User: What surface does this nanobody cover on its target, ferrous iron transport protein A?

Expert: It covers several strands and adjoining loops, a largely nonpolar patch with charged residues nearby. All structures and effects here come from prediction, with no binding measured.

User: Here are the sequences.

Target: MRRRHRGGRRGHQHGHGKARDLYGACVGKQYTVEEVPATALLSCLGICPKSVVRKKYCYRMGGPVLLQVGSREVAVGKDIASQIIVREV

Starting binder: QVQLQESGGGLVQAGGSLRLSCAASGSISSDVYMGWYRQAPGKQREFVAISGSTLVYPAGSVKGRFTISRDNAKNTVYLQMNSLEPEDTAVYYCNVPRGDNIYWGQGTQVTVSA

Predicted structure:
């Protein structure tokens, strides 16, 4: 069970808007990265906390999320994208 | 409007190779992405590979066996399929996702016999 729900209290997230996983996030918008999974070398691609990325497309039915990270285009698979936590800019 | 023409499908023995082509025509910018999906009998359509101007991304199930490439001057994407297995039997569809629209080709049949 998530620890924030054990108290039933409103948290820090209400003061900064809602965080969500990158895979489920809306296409076409820019996001600030808040969390990344420890098992991926995402920092080499410019995907790390406080980075800004734009979600360009989601290739459904097993395809990746396509991101713009600075001048680079980066494809991130569903499993990893679901573990990246972002907040709309 | 974008028109997509697939070619290169056919019957091949397991372990063989095929090269699929998809030419895009009509009003298409050079920065669009082109990709391949496939649909086996009785299954949902699934992602195979995508190519952009510098980006290539094959699905994990075909990585190492399929190679996607693109000729930007011709707006043509290719799918080189090596080490084919009977499980690769499907209709292969080219697509171009563009803004709010997804343009699909009519598909080309690939049949891999044991």
């Amino acid at each position: 069970m998530r620890r924030r729900h054990r108290g039933g209290r409103r948290g820090h997230q209400h003061g900064h808007g809602k965080a969500r996983d990158l895979y489920g996030a809306c296409v076409g918008k820019q996001y600030t990265v808040e969390e990344v999974p420890a098992t991926a070398l995402l920092s080499c691609l410019g995907i790390c906390p406080k980075s800004v990325v734009r979600k360009k497309y989601c290739y459904r039915m097993g395809g990746p999320v396509l991101l713009q990270v600075g001048s680079r285009e980066v494809a991130v698979g569903k499993d990893i994208a679901s573990q990246i936590i972002v907040r709309e800019v | 409007q974008v028109q997509l023409q697939e070619s290169g499908g056919g019957l091949v023995q397991a372990g063989g190779s095929l090269r699929l082509s998809c030419a895009a025509s009509g009003s298409i910018s050079s920065d669009v992405y082109m990709g391949w999906y496939r649909q086996a009998p009785g299954k949902q359509r699934e992602f195979v590979a995508i190519s952009g101007s510098t980006l290539v991304y094959p699905a994990g199930s075909v990585k190492g066996r399929f190679t996607i490439s693109r000729d930007n001057a011709k707006n043509t994407v290719y799918l080189q399929m090596n080490s084919l297995e009977p499980e690769d039997t499907a209709v292969y569809y080219c697509n171009v996702p563009r803004g709010d629209n997804i343009y699909w080709g009519q598909g080309t049949q690939v049949t891999v016999s044991a």

Expert: Numbering is sequential along each chain, with no antibody scheme. Residues belong to the binder unless marked as the target's. Each round is compared with the current lead, initially this starting binder.

User: The first round is I50V, in CDR2, where Ile50 rests against target Tyr59. Is predicted binding worse?

Expert: No, it's comparable, so Ile50 stays. Valine keeps that contact, suggesting the extra carbon is dispensable.

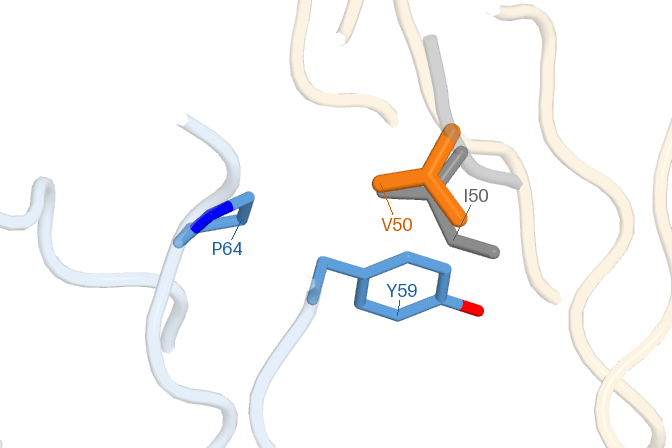
I50V beside target Tyr59 and Pro64, with the old side chain gray, the new orange and target residues blue. Dashes in these pictures mark polar contacts in a single prediction; the description keeps to bonds found in a majority of the models.

User: I28T and V32E alter CDR1 residues with no lasting target contact. True or false: predicted binding changes very little.

Expert: True, and neither is kept. Both new residues also stay off the target, which probably explains the tolerance.

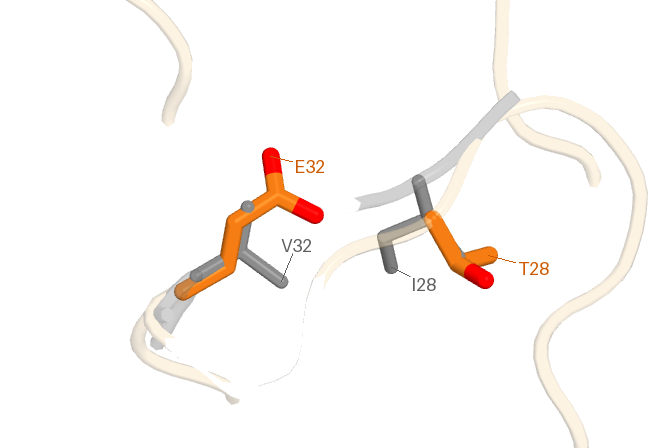
I28T and V32E, with the old binder overlaid on the new pose and no target residue nearby.

User: S53R replaces a CDR2 serine that grazes target Glu73. Is it a predicted gain in affinity?

Expert: No, predicted affinity falls, and the variant has no reliable placement. Arginine could pair with glutamate in principle, but may be too bulky here.

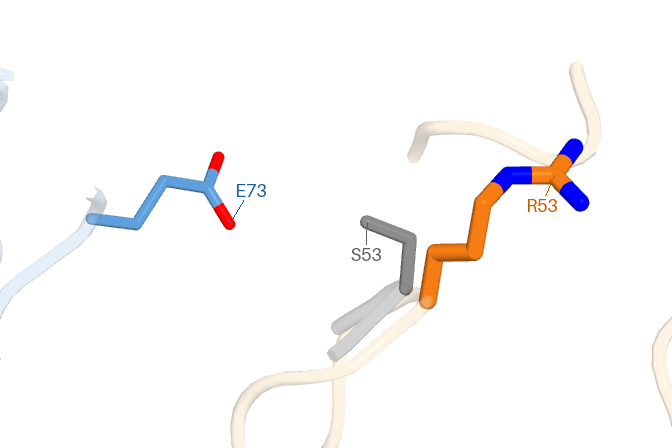
S53R near target Glu73, overlaid on the earlier pose.

User: L55M changes the CDR2 leucine lying against target Ala75. Is it expected to enhance or reduce affinity?

Expert: Neither, so leucine stays. Methionine touches target Leu66 instead, apparently trading one nonpolar contact for another.

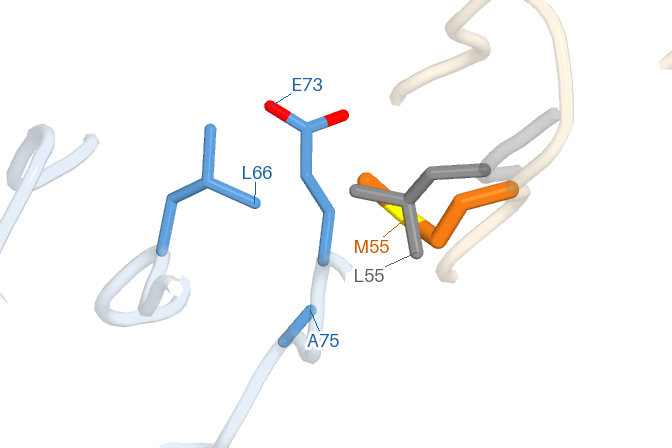
L55M among target Leu66, Glu73 and Ala75.

User: L55D replaces that same leucine. I need a binder at least as good as the current lead. Does it qualify?

Expert: No, it is predicted to fall short, with no dependable pose. Aspartate probably suits neither the nonpolar surface nor the negative charge of target Glu73.

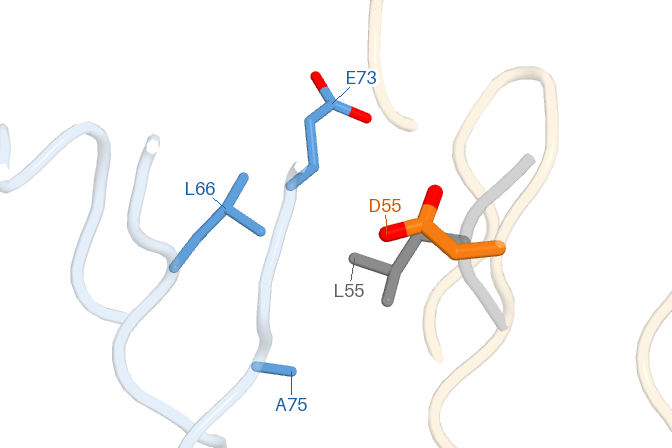
L55D overlaid on the earlier pose, near target Leu66, Glu73 and Ala75.

User: Now L55W comes with I102L, in CDR3, where isoleucine brushes target Tyr57 and Arg60. Is stronger binding predicted?

Expert: Yes, much stronger, and this becomes the current lead. Trp55 spans target Leu66, Glu73 and Ala75 and hydrogen-bonds to that glutamate. Leu102 settles against target Tyr57 and Tyr59. Both plausibly bury more surface, though their shares cannot be separated.

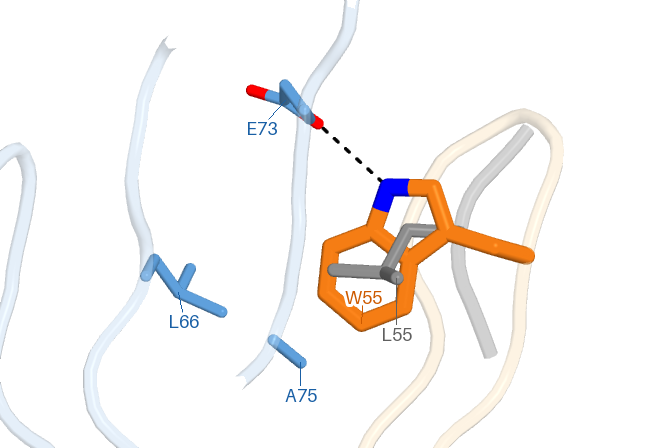
L55W with target Leu66, Glu73 and Ala75.

User: D100G and L102P change CDR3, where Asp100 skims target Tyr57 and Leu102 contacts target Tyr57 and Tyr59. Is predicted binding worse?

Expert: Yes, far worse. Gly100 makes no lasting contact, and Pro102 only grazes target Tyr57. Proline may both shrink the nonpolar contact and distort the loop.

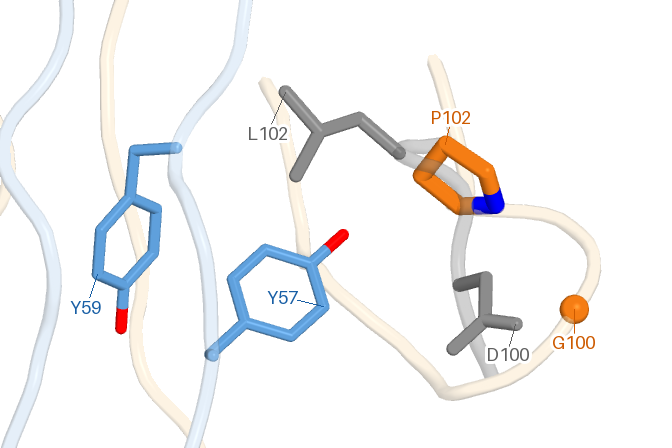
L102P and D100G near target Tyr57 and Tyr59.

User: Next are Y57F and N101F. The binder's CDR2 Tyr57 touches target Pro64, Ala75 and Gly77, hydrogen-bonding to the glycine's backbone. Asn101's backbone bonds to target Tyr57. True or false: predicted binding hardly changes.

Expert: False; it deteriorates. Phe57 keeps its packing and adds target Val76, but lacks the bonding hydroxyl, while Phe101 loses contact. Either edit could be responsible.

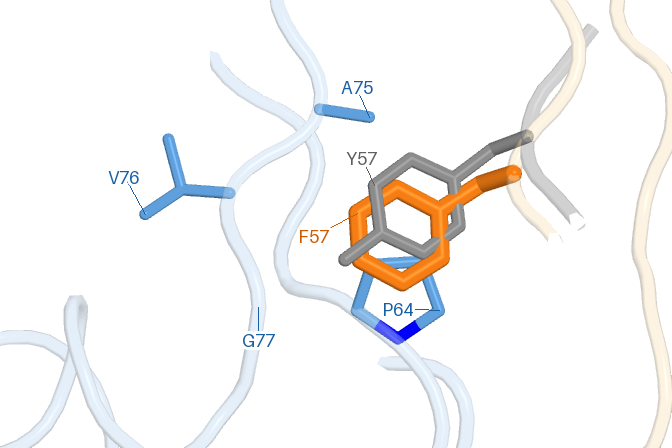
Y57F with target Pro64, Ala75, Val76 and Gly77.

User: Consider I50F with G99D. Ile50 now touches target Tyr59 and Pro64, and CDR3's Gly99 brushes target Tyr57. Is a gain in affinity predicted?

Expert: No, a large loss, with no trustworthy pose. Phenylalanine may crowd its site, or aspartate may disturb the loop.

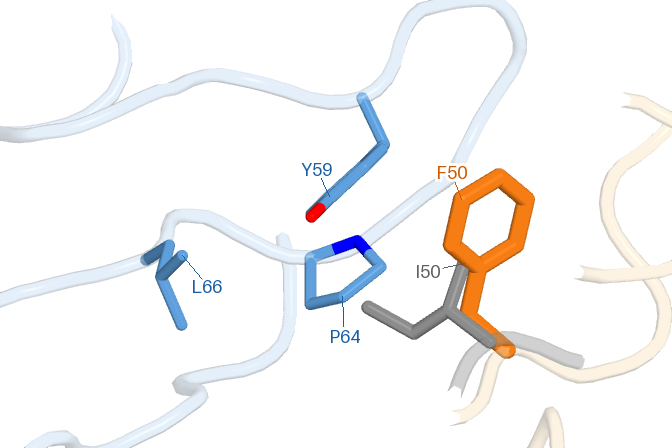
I50F near target Tyr59, Pro64 and Leu66.

User: P97L replaces a CDR3 proline resting on target Tyr57. Should I expect enhanced or reduced affinity?

Expert: Enhanced, in the prediction, making this the current lead. Leu97 reaches both target Tyr57 and Tyr59, probably covering their rings better. The gain comes despite losing the hydrogen bonds from the binder's Tyr57 and Asn101.

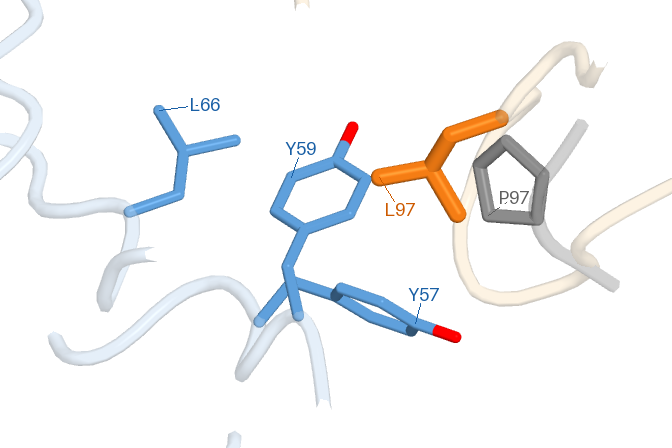
P97L with target Tyr57, Tyr59 and Leu66.

User: Y57F and L97A alter the tyrosine on target Pro64 and Ala75 and the leucine on both target tyrosines. Does this at least match the current lead?

Expert: No, it is predicted to fall far short. Phe57 adds target Val76 and Gly77, but Ala97 keeps only target Tyr59. Shortening the leucine plausibly costs packing, though Y57F may contribute.

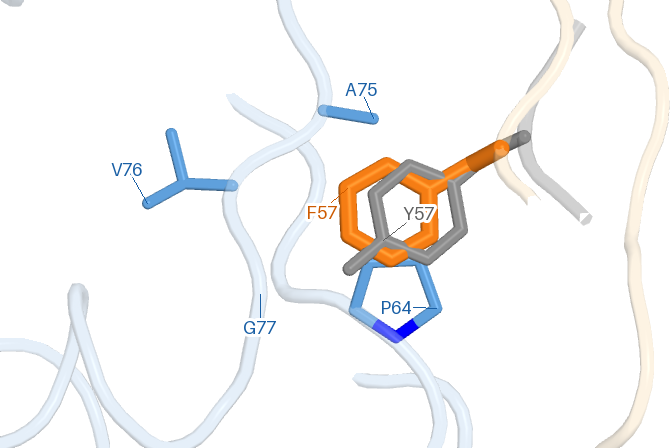
Y57F beside target Pro64, Ala75, Val76 and Gly77.

User: What about Y33F with D100G? CDR1's Tyr33 hydrogen-bonds to target Lys56 and Glu73 and packs against target Leu66 and Glu73; Asp100 grazes target Tyr57. Is stronger binding predicted?

Expert: No, it appears comparable, and neither is kept. Phe33 retains the packing without the hydrogen bonds, suggesting they add little. Gly100 still grazes target Tyr57, which points toward proline as the earlier problem.

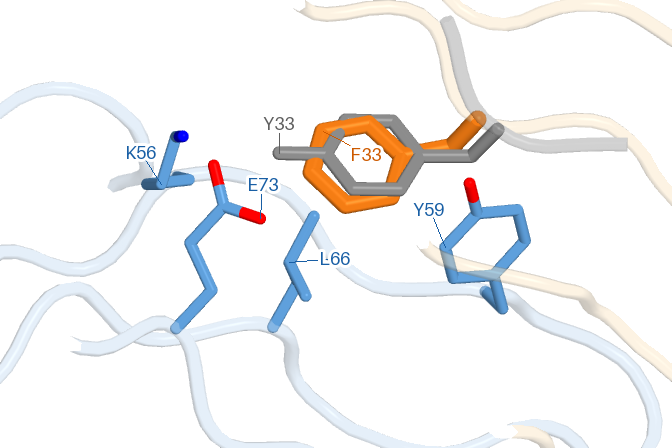
Y33F among target Lys56, Tyr59, Leu66 and Glu73.

User: Y33V replaces that same tyrosine, alongside N101G, where asparagine now has no stable contact. Is predicted binding worse?

Expert: No, it's better, and both join the current lead. Val33 lightly touches target Tyr59, Leu66 and Glu73, and Gly101 brushes target Tyr57. Phe47 and Leu102 regain target Tyr59 while Leu97 loses it. The contacts offer no clear explanation.

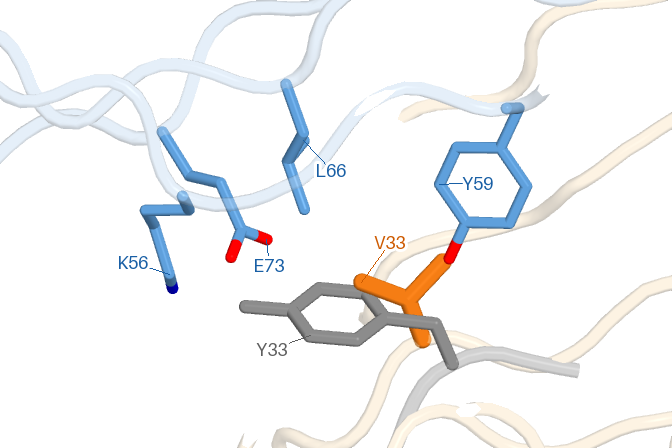
Y33V among target Lys56, Tyr59, Leu66 and Glu73.

User: Y57M and L102G change the tyrosine on target Pro64 and Ala75 and the leucine on both target tyrosines. True or false: predicted binding barely moves.

Expert: False; it drops sharply. Met57 keeps its partners and adds target Val76 and Gly77, but Gly102 loses contact, and Tyr37 no longer bonds to target Arg60's backbone. The missing leucine is a plausible, unisolated cause.

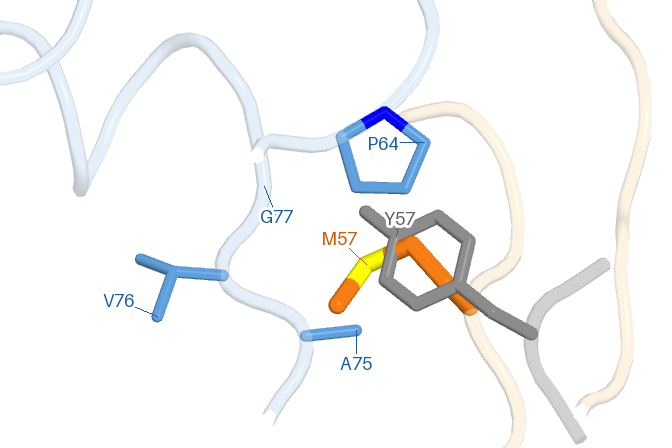
Y57M with target Pro64, Ala75, Val76 and Gly77.

User: W55L and L97P restore two starting residues. Trp55 covers target Leu66, Glu73 and Ala75, while Leu97 touches target Tyr57. Does predicted affinity rise?

Expert: No, it falls steeply. Leu55 reaches only target Ala75, without the hydrogen bond. Pro97 touches both target tyrosines, yet proline fared worse than leucine before, so both edits may cost something.

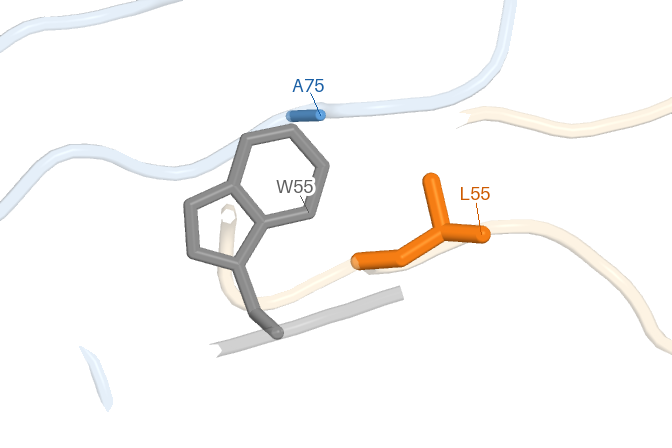
W55L near target Ala75, with the old binder overlaid on the new pose.

User: W55D and L102Y replace that tryptophan and the leucine against target Tyr57 and Tyr59. Is the expected effect enhancing or reducing?

Expert: Strongly reducing, and the pose is uncertain. This fits the earlier result for Asp55, leaving Tyr102's own effect unknown.

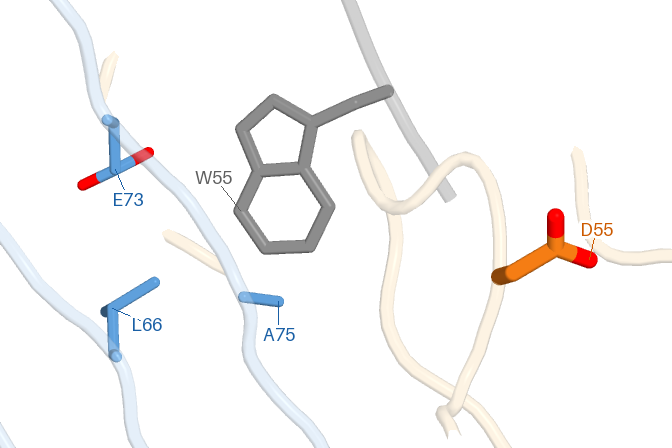
W55D overlaid on the earlier pose, near target Leu66, Glu73 and Ala75.

User: In S30G with G101R, CDR1's Ser30 has no persistent contact and Gly101 skims target Tyr57. Is this at least as good as the current lead?

Expert: Yes, it is predicted to match, though it isn't adopted. Neither new residue holds a contact, so arginine probably finds room off the interface.

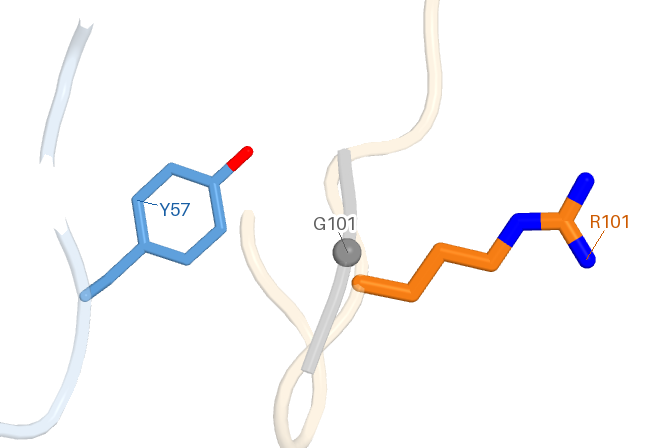
G101R near target Tyr57.

User: I50L and L102R change the isoleucine on target Tyr59 and Pro64 and the leucine on both target tyrosines. Is stronger binding predicted?

Expert: No, it appears far weaker, with no reliable pose. Arginine may bring charge into a nonpolar contact, or leucine's different branching may fit poorly at position 50.

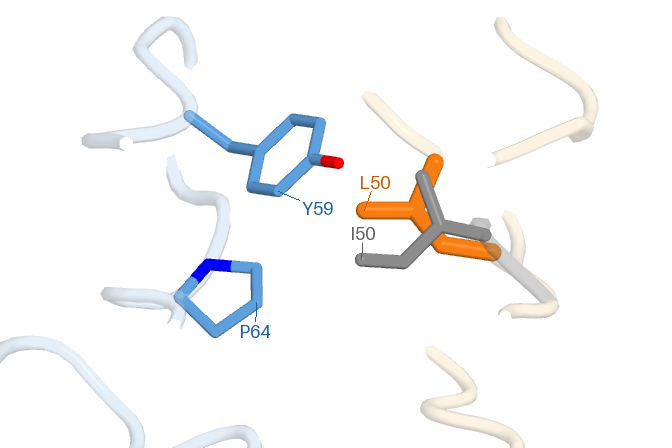
I50L beside target Tyr59 and Pro64.

User: Which design is best overall, and what does this target want?

Expert: The best carries Y33V, L55W, P97L, N101G and I102L. It has a confidently modelled interface and far better predicted binding than the start.

Final binder: QVQLQESGGGLVQAGGSLRLSCAASGSISSDVVMGWYRQAPGKQREFVAISGSTWVYPAGSVKGRFTISRDNAKNTVYLQMNSLEPEDTAVYYCNVLRGDGLYWGQGTQVTVSA

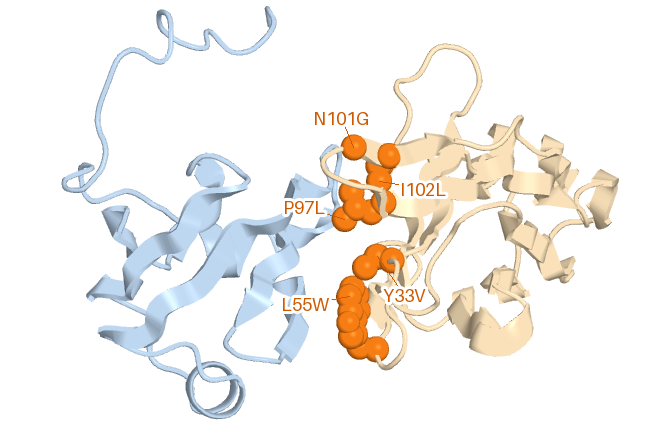
The final complex, with the target pale blue, the binder pale orange and changed side chains as orange spheres.

The predictions favor broad nonpolar coverage: tryptophan at 55 across target Leu66, Glu73 and Ala75, and leucines at 97 and 102 against the target's tyrosines. Only Leu97's benefit is shown by a single edit. They also favor keeping Ile50, where valine is tolerated early on, and the binder's Tyr57 over target Pro64 and Ala75. The unedited framework residues Tyr37, Gln44 and Phe47 hold the target's stretch from Tyr59 to Pro64. Position 33 can be small and nonpolar, and positions 28, 30, 32, 100 and 101 accept some change.

The predictions disfavor aspartate at 55 and arginine at 53. Alanine at 97, phenylalanine or leucine at 50, and replacements for the binder's Tyr57 or Leu102 also warrant caution, although each loses only alongside a second edit.